At the very end of this target, a cold-shock domain (CSD) protein, sits a tryptophan, offering a binder the largest ring system of any standard amino acid.

The target's sequence: MPVGRVKWFNAEKGFGFIEHPGHPDVFAHYSAIKSQGFRKLNEGDEVEFEVEEGQRGKGPQAKNIVVTKAAPEGGNNSRPQRQSRW

The starting design, a 91-residue minibinder: SMSEEEAEERRRQRRLKRIIRKLAKKLLRLIKRMLAKVKDPGSRAARRLRRAYKIVRALLEMAKLNYSAEVLQAFLEHLRDLRRKLAAMEQ

No binder here has been made or tested, so the structures and binding effects are all predictions.

That tryptophan is Trp86. The site also includes Trp8, Phe15, Phe17 and Phe27 on the target's strands, and a loop around its Gly59. The binder meets them with its second and third helices and the loop between. Each trial makes one or two replacements in the template, meaning the best design so far.

## Trial 1: D81T

Does D81T weaken or strengthen the binder's grip? Neither: the predicted grip is essentially unchanged. On the binder's third helix, Asp81 rests against target Lys13. Threonine keeps that contact and adds a hydrogen bond to it, with no net benefit, so the template stays.

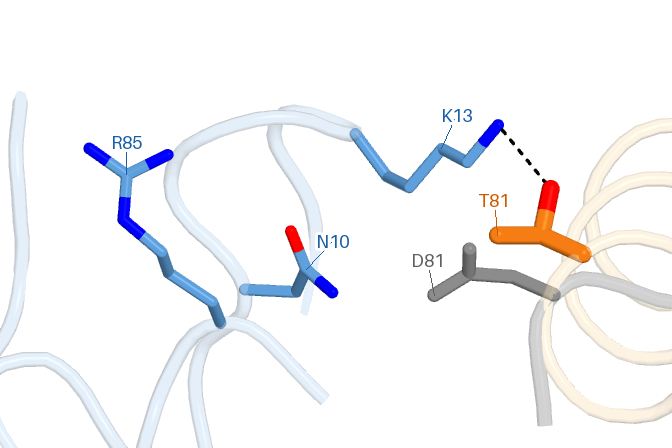
D81T near target Asn10, Lys13 and Arg85, with the old side chain gray, the new one orange and target residues blue. In every panel, a dashed line is a polar contact in that particular model; the discussion ignores those that don't recur across predictions.

## Trial 2: E77D

Is E77D likely to harm binding? No, it is predicted to help, and it enters the template. Either acid at this third-helix position only grazes target Lys13. However, binder Asp81 gains a salt bridge to that lysine, so the benefit may be indirect.

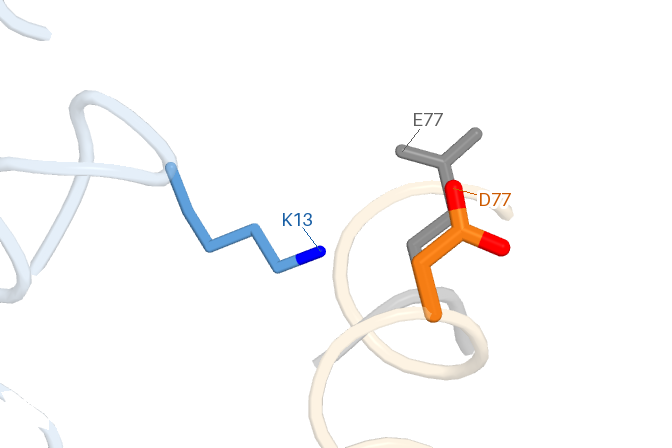
E77D beside target Lys13.

## Trial 3: L86Y

Does L86Y leave binding intact? No, it impairs predicted binding. Binder Leu86, late in the third helix, lies against target Trp86. Tyrosine finds no steady contact, while binder Met89 loses Trp86 and binder Lys85 loses its hydrogen bond to the backbone of target Arg85. The bigger ring probably fits poorly here.

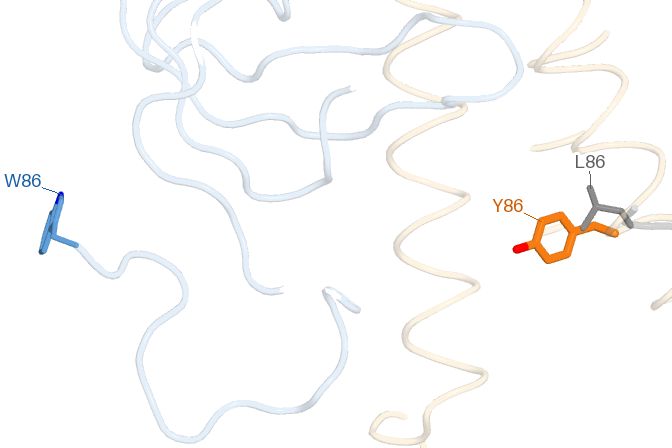
L86Y beside target Trp86.

## Trial 4: K85Q

Does K85Q loosen or tighten the grip? It loosens it, in the prediction. Glutamine still touches target Trp86 from the third helix, but hydrogen-bonds to it instead of to the Arg85 backbone. Salt bridges from binder Lys54 to target Glu43 and binder Asp81 to target Lys13 also disappear, suggesting a wider shift.

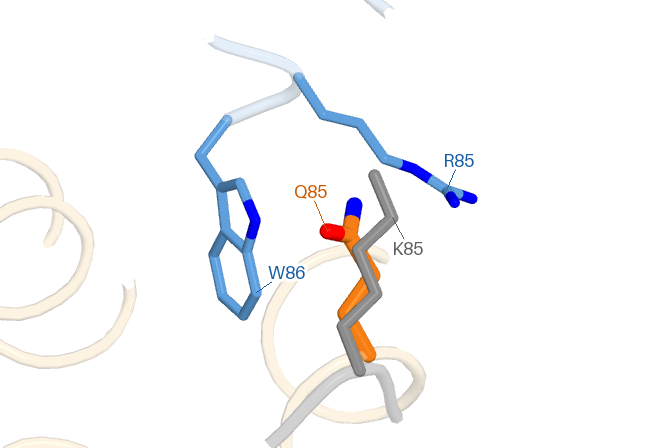
K85Q with target Arg85 and Trp86.

## Trial 5: A52M

Is A52M likely to be harmful? Yes, binding is expected to suffer. Ala52, on the binder's second helix, sits against target Trp86. With methionine, the complex cannot be modelled reliably, so crowding by the longer side chain is only a guess.

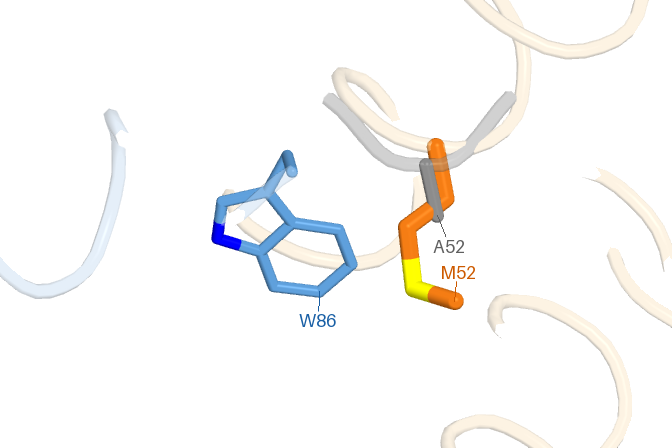
A52M beside target Trp86.

## Trial 6: L82I

Does L82I preserve binding? Yes, and predicted binding improves, so the template takes it. Both side chains touch target Trp86 from the third helix, but isoleucine branches closer to the backbone. That shape may settle the surroundings: binder Arg48 gains a backbone hydrogen bond to Trp86, and binder Leu59 reaches target Trp8.

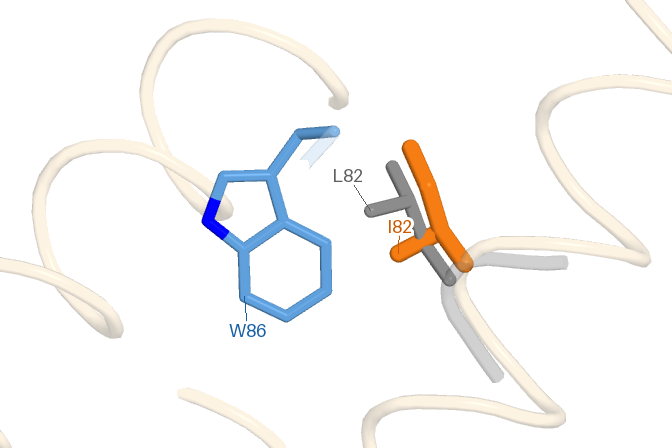
L82I beside target Trp86.

## Trial 7: R48K and N66D

Do R48K and N66D together weaken or strengthen the grip? They weaken the modelled grip. On the binder's second helix, Lys48 keeps the backbone hydrogen bond to target Trp86. In the binder's loop, Asp66 forms a salt bridge with target Lys58, and its backbone pairs with target Gly59 instead of Gly57. These contacts don't explain the loss, and neither replacement can be blamed alone.

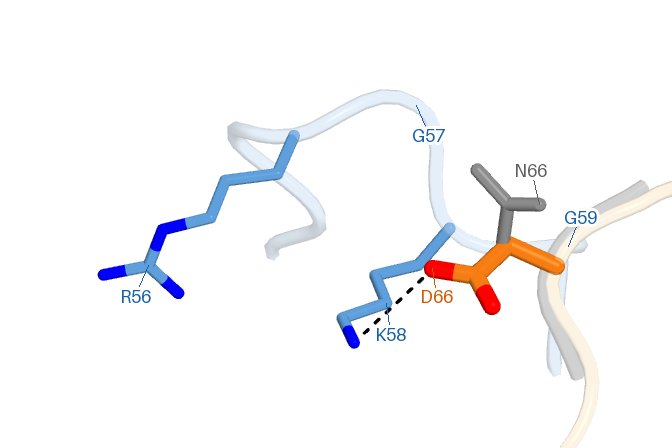
N66D with target Arg56, Gly57, Lys58 and Gly59.

## Trial 8: I55M and D81S

Are I55M and D81S likely to hurt? Yes, predicted binding is far worse. Met55, on the binder's second helix, touches target Trp8 and Trp86 as isoleucine does, while binder Ser81 hardly reaches target Lys13. A more flexible chain against the tryptophans, reduced contact with the lysine, or both could be responsible.

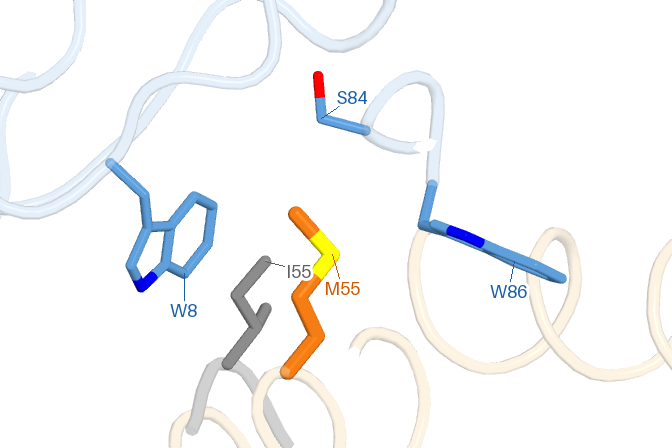
I55M with target Trp8, Ser84 and Trp86.

## Trial 9: F75V

Does F75V leave binding intact? No, it severely impairs predicted binding. From the binder's third helix, Phe75 meets target Phe15, Phe17 and Phe27. The valine variant yields no trustworthy structure, but so small a side chain probably cannot span those rings.

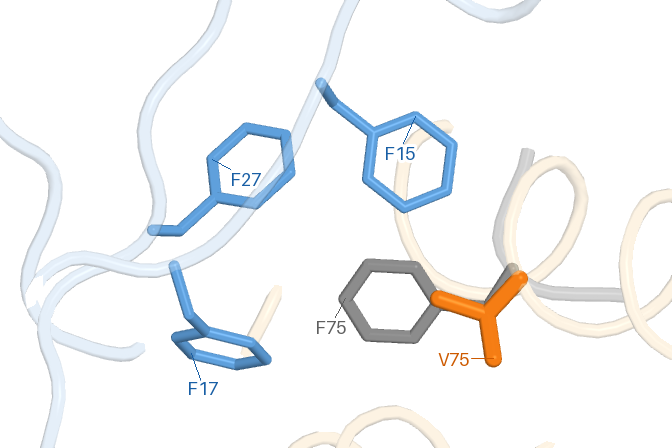
F75V with target Phe15, Phe17 and Phe27.

## Trial 10: A58F

Is the grip weaker or stronger with A58F? Weaker, as computed. On the binder's second helix, Ala58 touches target Phe17, and phenylalanine also reaches Lys7, Trp8 and Asp25. Its bulk seems to displace other contacts: binder Ile55 loses target Trp8, Leu59 loses target Phe15, and Arg48 loses its hydrogen bond to target Trp86.

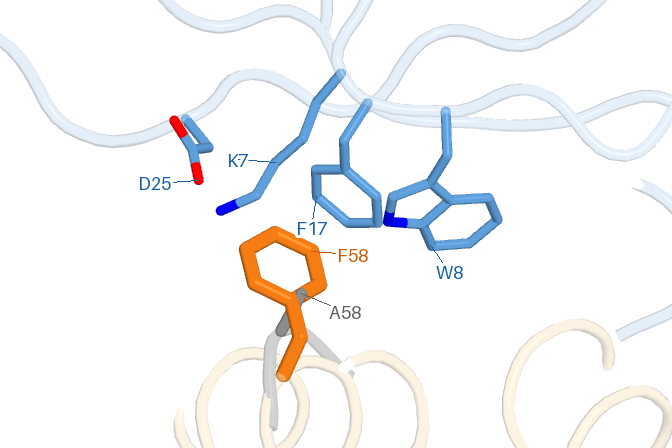
A58F with target Lys7, Trp8, Phe17 and Asp25.

## Trial 11: A74M

Is A74M likely to damage binding? No, a benefit is predicted, and it joins the template. Ala74, on the binder's third helix, touches only target Phe15. Methionine extends to Phe27 and His29 as well, so its pliable, nonpolar chain plausibly covers ring surface that alanine leaves open.

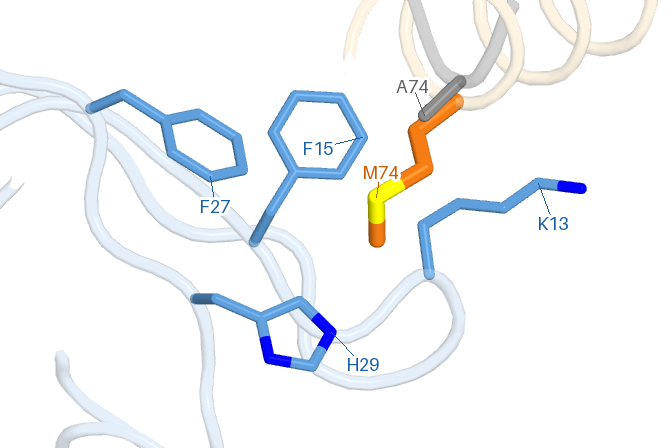
A74M with target Lys13, Phe15, Phe27 and His29.

## Trial 12: R44K

Does binding hold up under R44K? Yes, it is predicted to be essentially untouched. Arg44, on the binder's second helix, has no steady partner. Lysine comes near the similarly charged target Arg82 at no evident cost. The template keeps arginine.

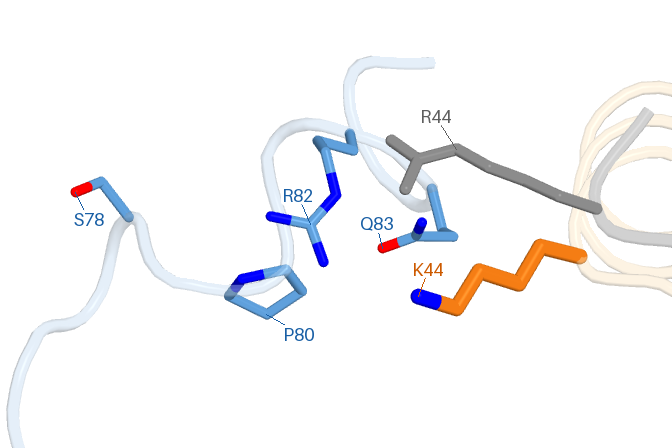
R44K with target Ser78, Pro80, Arg82 and Gln83.

## Trial 13: R44P

Does R44P weaken or strengthen the grip? Neither, by prediction, and the template stands. Like arginine, proline makes no lasting target contact here. It often disrupts helices, but may be tolerated because this position lies near the start of one.

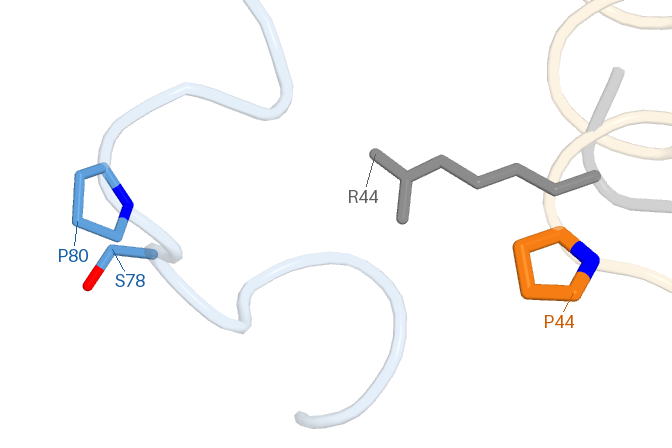
R44P with target Ser78 and Pro80.

## Trial 14: R47S

Is R47S likely to harm binding? No, it is expected to be neutral, and is not carried forward. Neither side chain holds on to the target from this second-helix position, which probably explains the indifference.

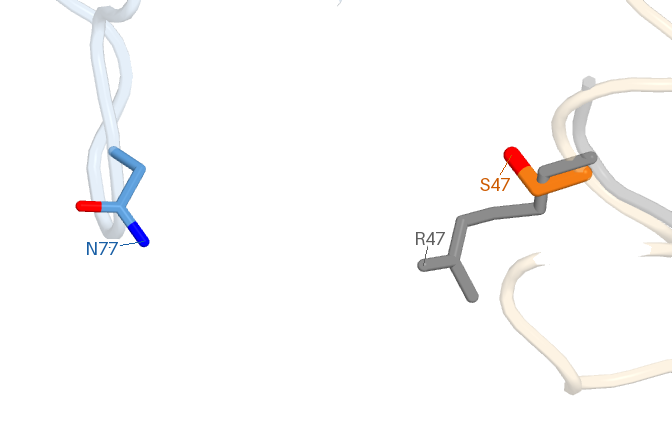
R47S near target Asn77.

## Trial 15: D81M and L86Y

Do D81M and L86Y leave binding intact? No, predicted binding falls sharply. Both new third-helix side chains touch target Trp86, while binder Ala52 and Met89 lose it. The two bulky residues may disturb the packing around that ring. L86Y is unfavorable alone in an earlier template, but its share here is uncertain.

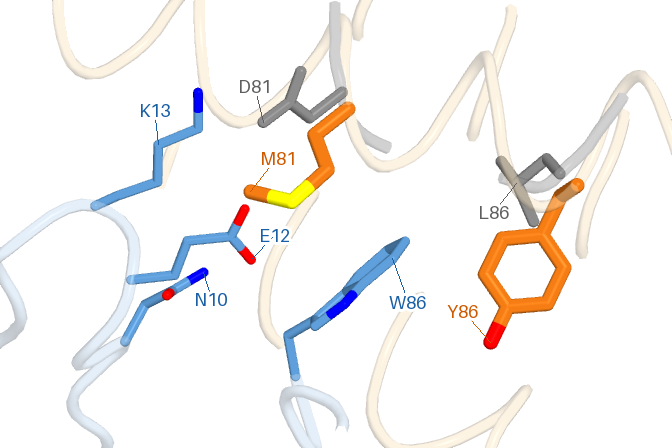
D81M and L86Y with target Asn10, Glu12, Lys13 and Trp86.

## Trial 16: K54E

Does K54E loosen or tighten the grip? Neither: the computed grip is about the same, and the template stays. Lys54, on the binder's second helix, touches target Lys7 and forms a salt bridge with target Glu43. Glutamate gives up both, suggesting that they contribute little, as is common for charge pairs exposed to water.

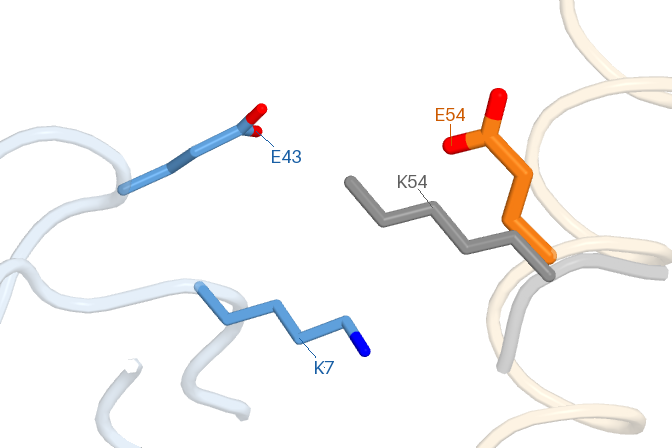
K54E with target Lys7 and Glu43.

## Trial 17: A58S and V71I

Are A58S and V71I likely to be harmful? No, they are predicted to help, and both enter the template. Binder Ser58 trades alanine's contact with target Phe17 for packing and a hydrogen bond with target Trp8. On the binder's third helix, Ile71 keeps valine's contact with target Phe27 and, one carbon larger, reaches Gln61. Either or both could supply the gain.

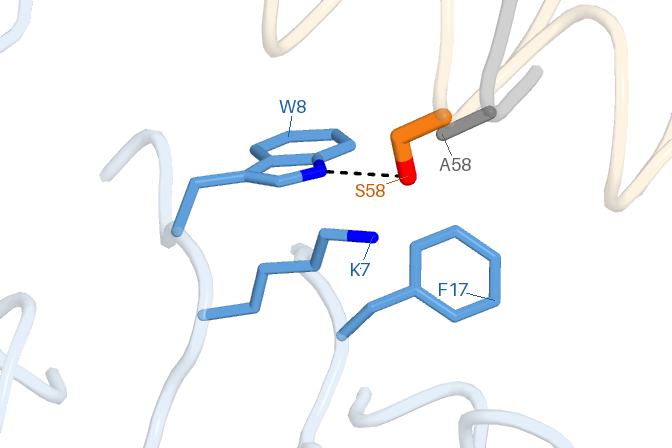
A58S with target Lys7, Trp8 and Phe17.

## Trial 18: R47K

Does R47K preserve binding? Yes, predicted binding hardly moves, and the template is unchanged. Binder Arg47 brushes target Arg79, and lysine brushes target Asn77 instead, again suggesting a peripheral position.

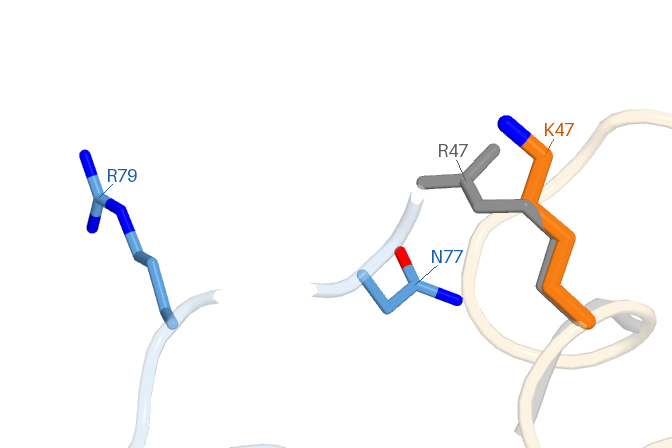
R47K with target Asn77 and Arg79.

## Trial 19: R48M

Does R48M weaken or strengthen the grip? Neither, as modelled, so the template keeps arginine. Methionine retains the packing and backbone hydrogen bond with target Trp86, which may matter more than charge here. Removing a positive charge beside target Arg85 brings no clear gain.

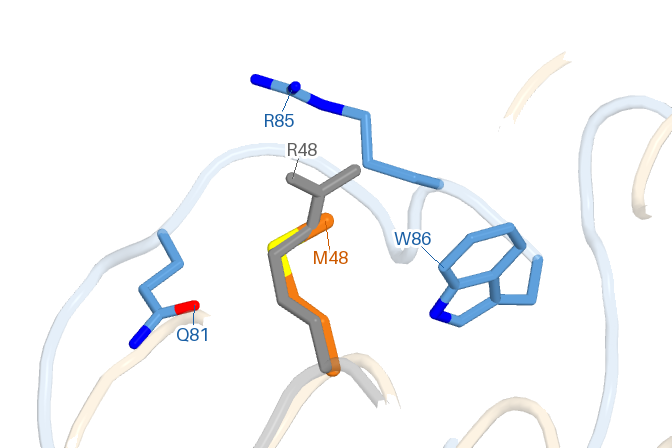
R48M with target Gln81, Arg85 and Trp86.

## What this target wants

The best design is the template from trial 17, carrying A58S, V71I, A74M, E77D and L82I. It is predicted to bind far better than the start, and its interface is modelled with confidence.

Its sequence: SMSEEEAEERRRQRRLKRIIRKLAKKLLRLIKRMLAKVKDPGSRAARRLRRAYKIVRSLLEMAKLNYSAEILQMFLDHLRDIRRKLAAMEQ

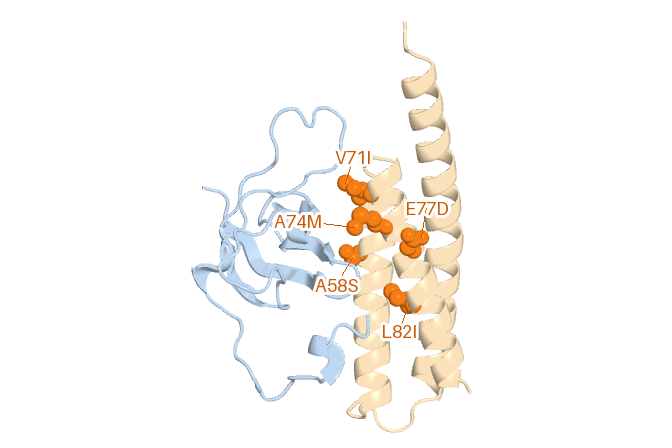
The final complex, with the target pale blue, the binder pale orange and side chains that differ from the start as orange spheres.

The predictions favor well-fitted nonpolar side chains on two patches. Over the target's strand phenylalanines, they favor a large ring at binder position 75 and methionine's reach at 74, with Leu59 and Met62 alongside. Isoleucine at 71 does well when paired with a small hydrogen-bonding serine at 58, next to target Trp8. Binder Tyr67 links this patch to the target's loop, though no trial varies it.

Around target Trp86, the favored binder residues are a small alanine at 52, isoleucine at 82, lysine at 85 and leucine at 86, with Ile55 bridging to target Trp8. Near target Lys13, the shorter acid is preferred at binder position 77. Positions 44, 47 and 54 tolerate the replacements tried, as do 48 with methionine and 81 with threonine.

The predictions argue against shrinking binder Phe75, adding bulk at 52, 58 or 86, and putting glutamine at 85. They also disfavor R48K with N66D, I55M with D81S, and D81M with L86Y. Extra contact seems most useful where it leaves the neighbors' packing in place.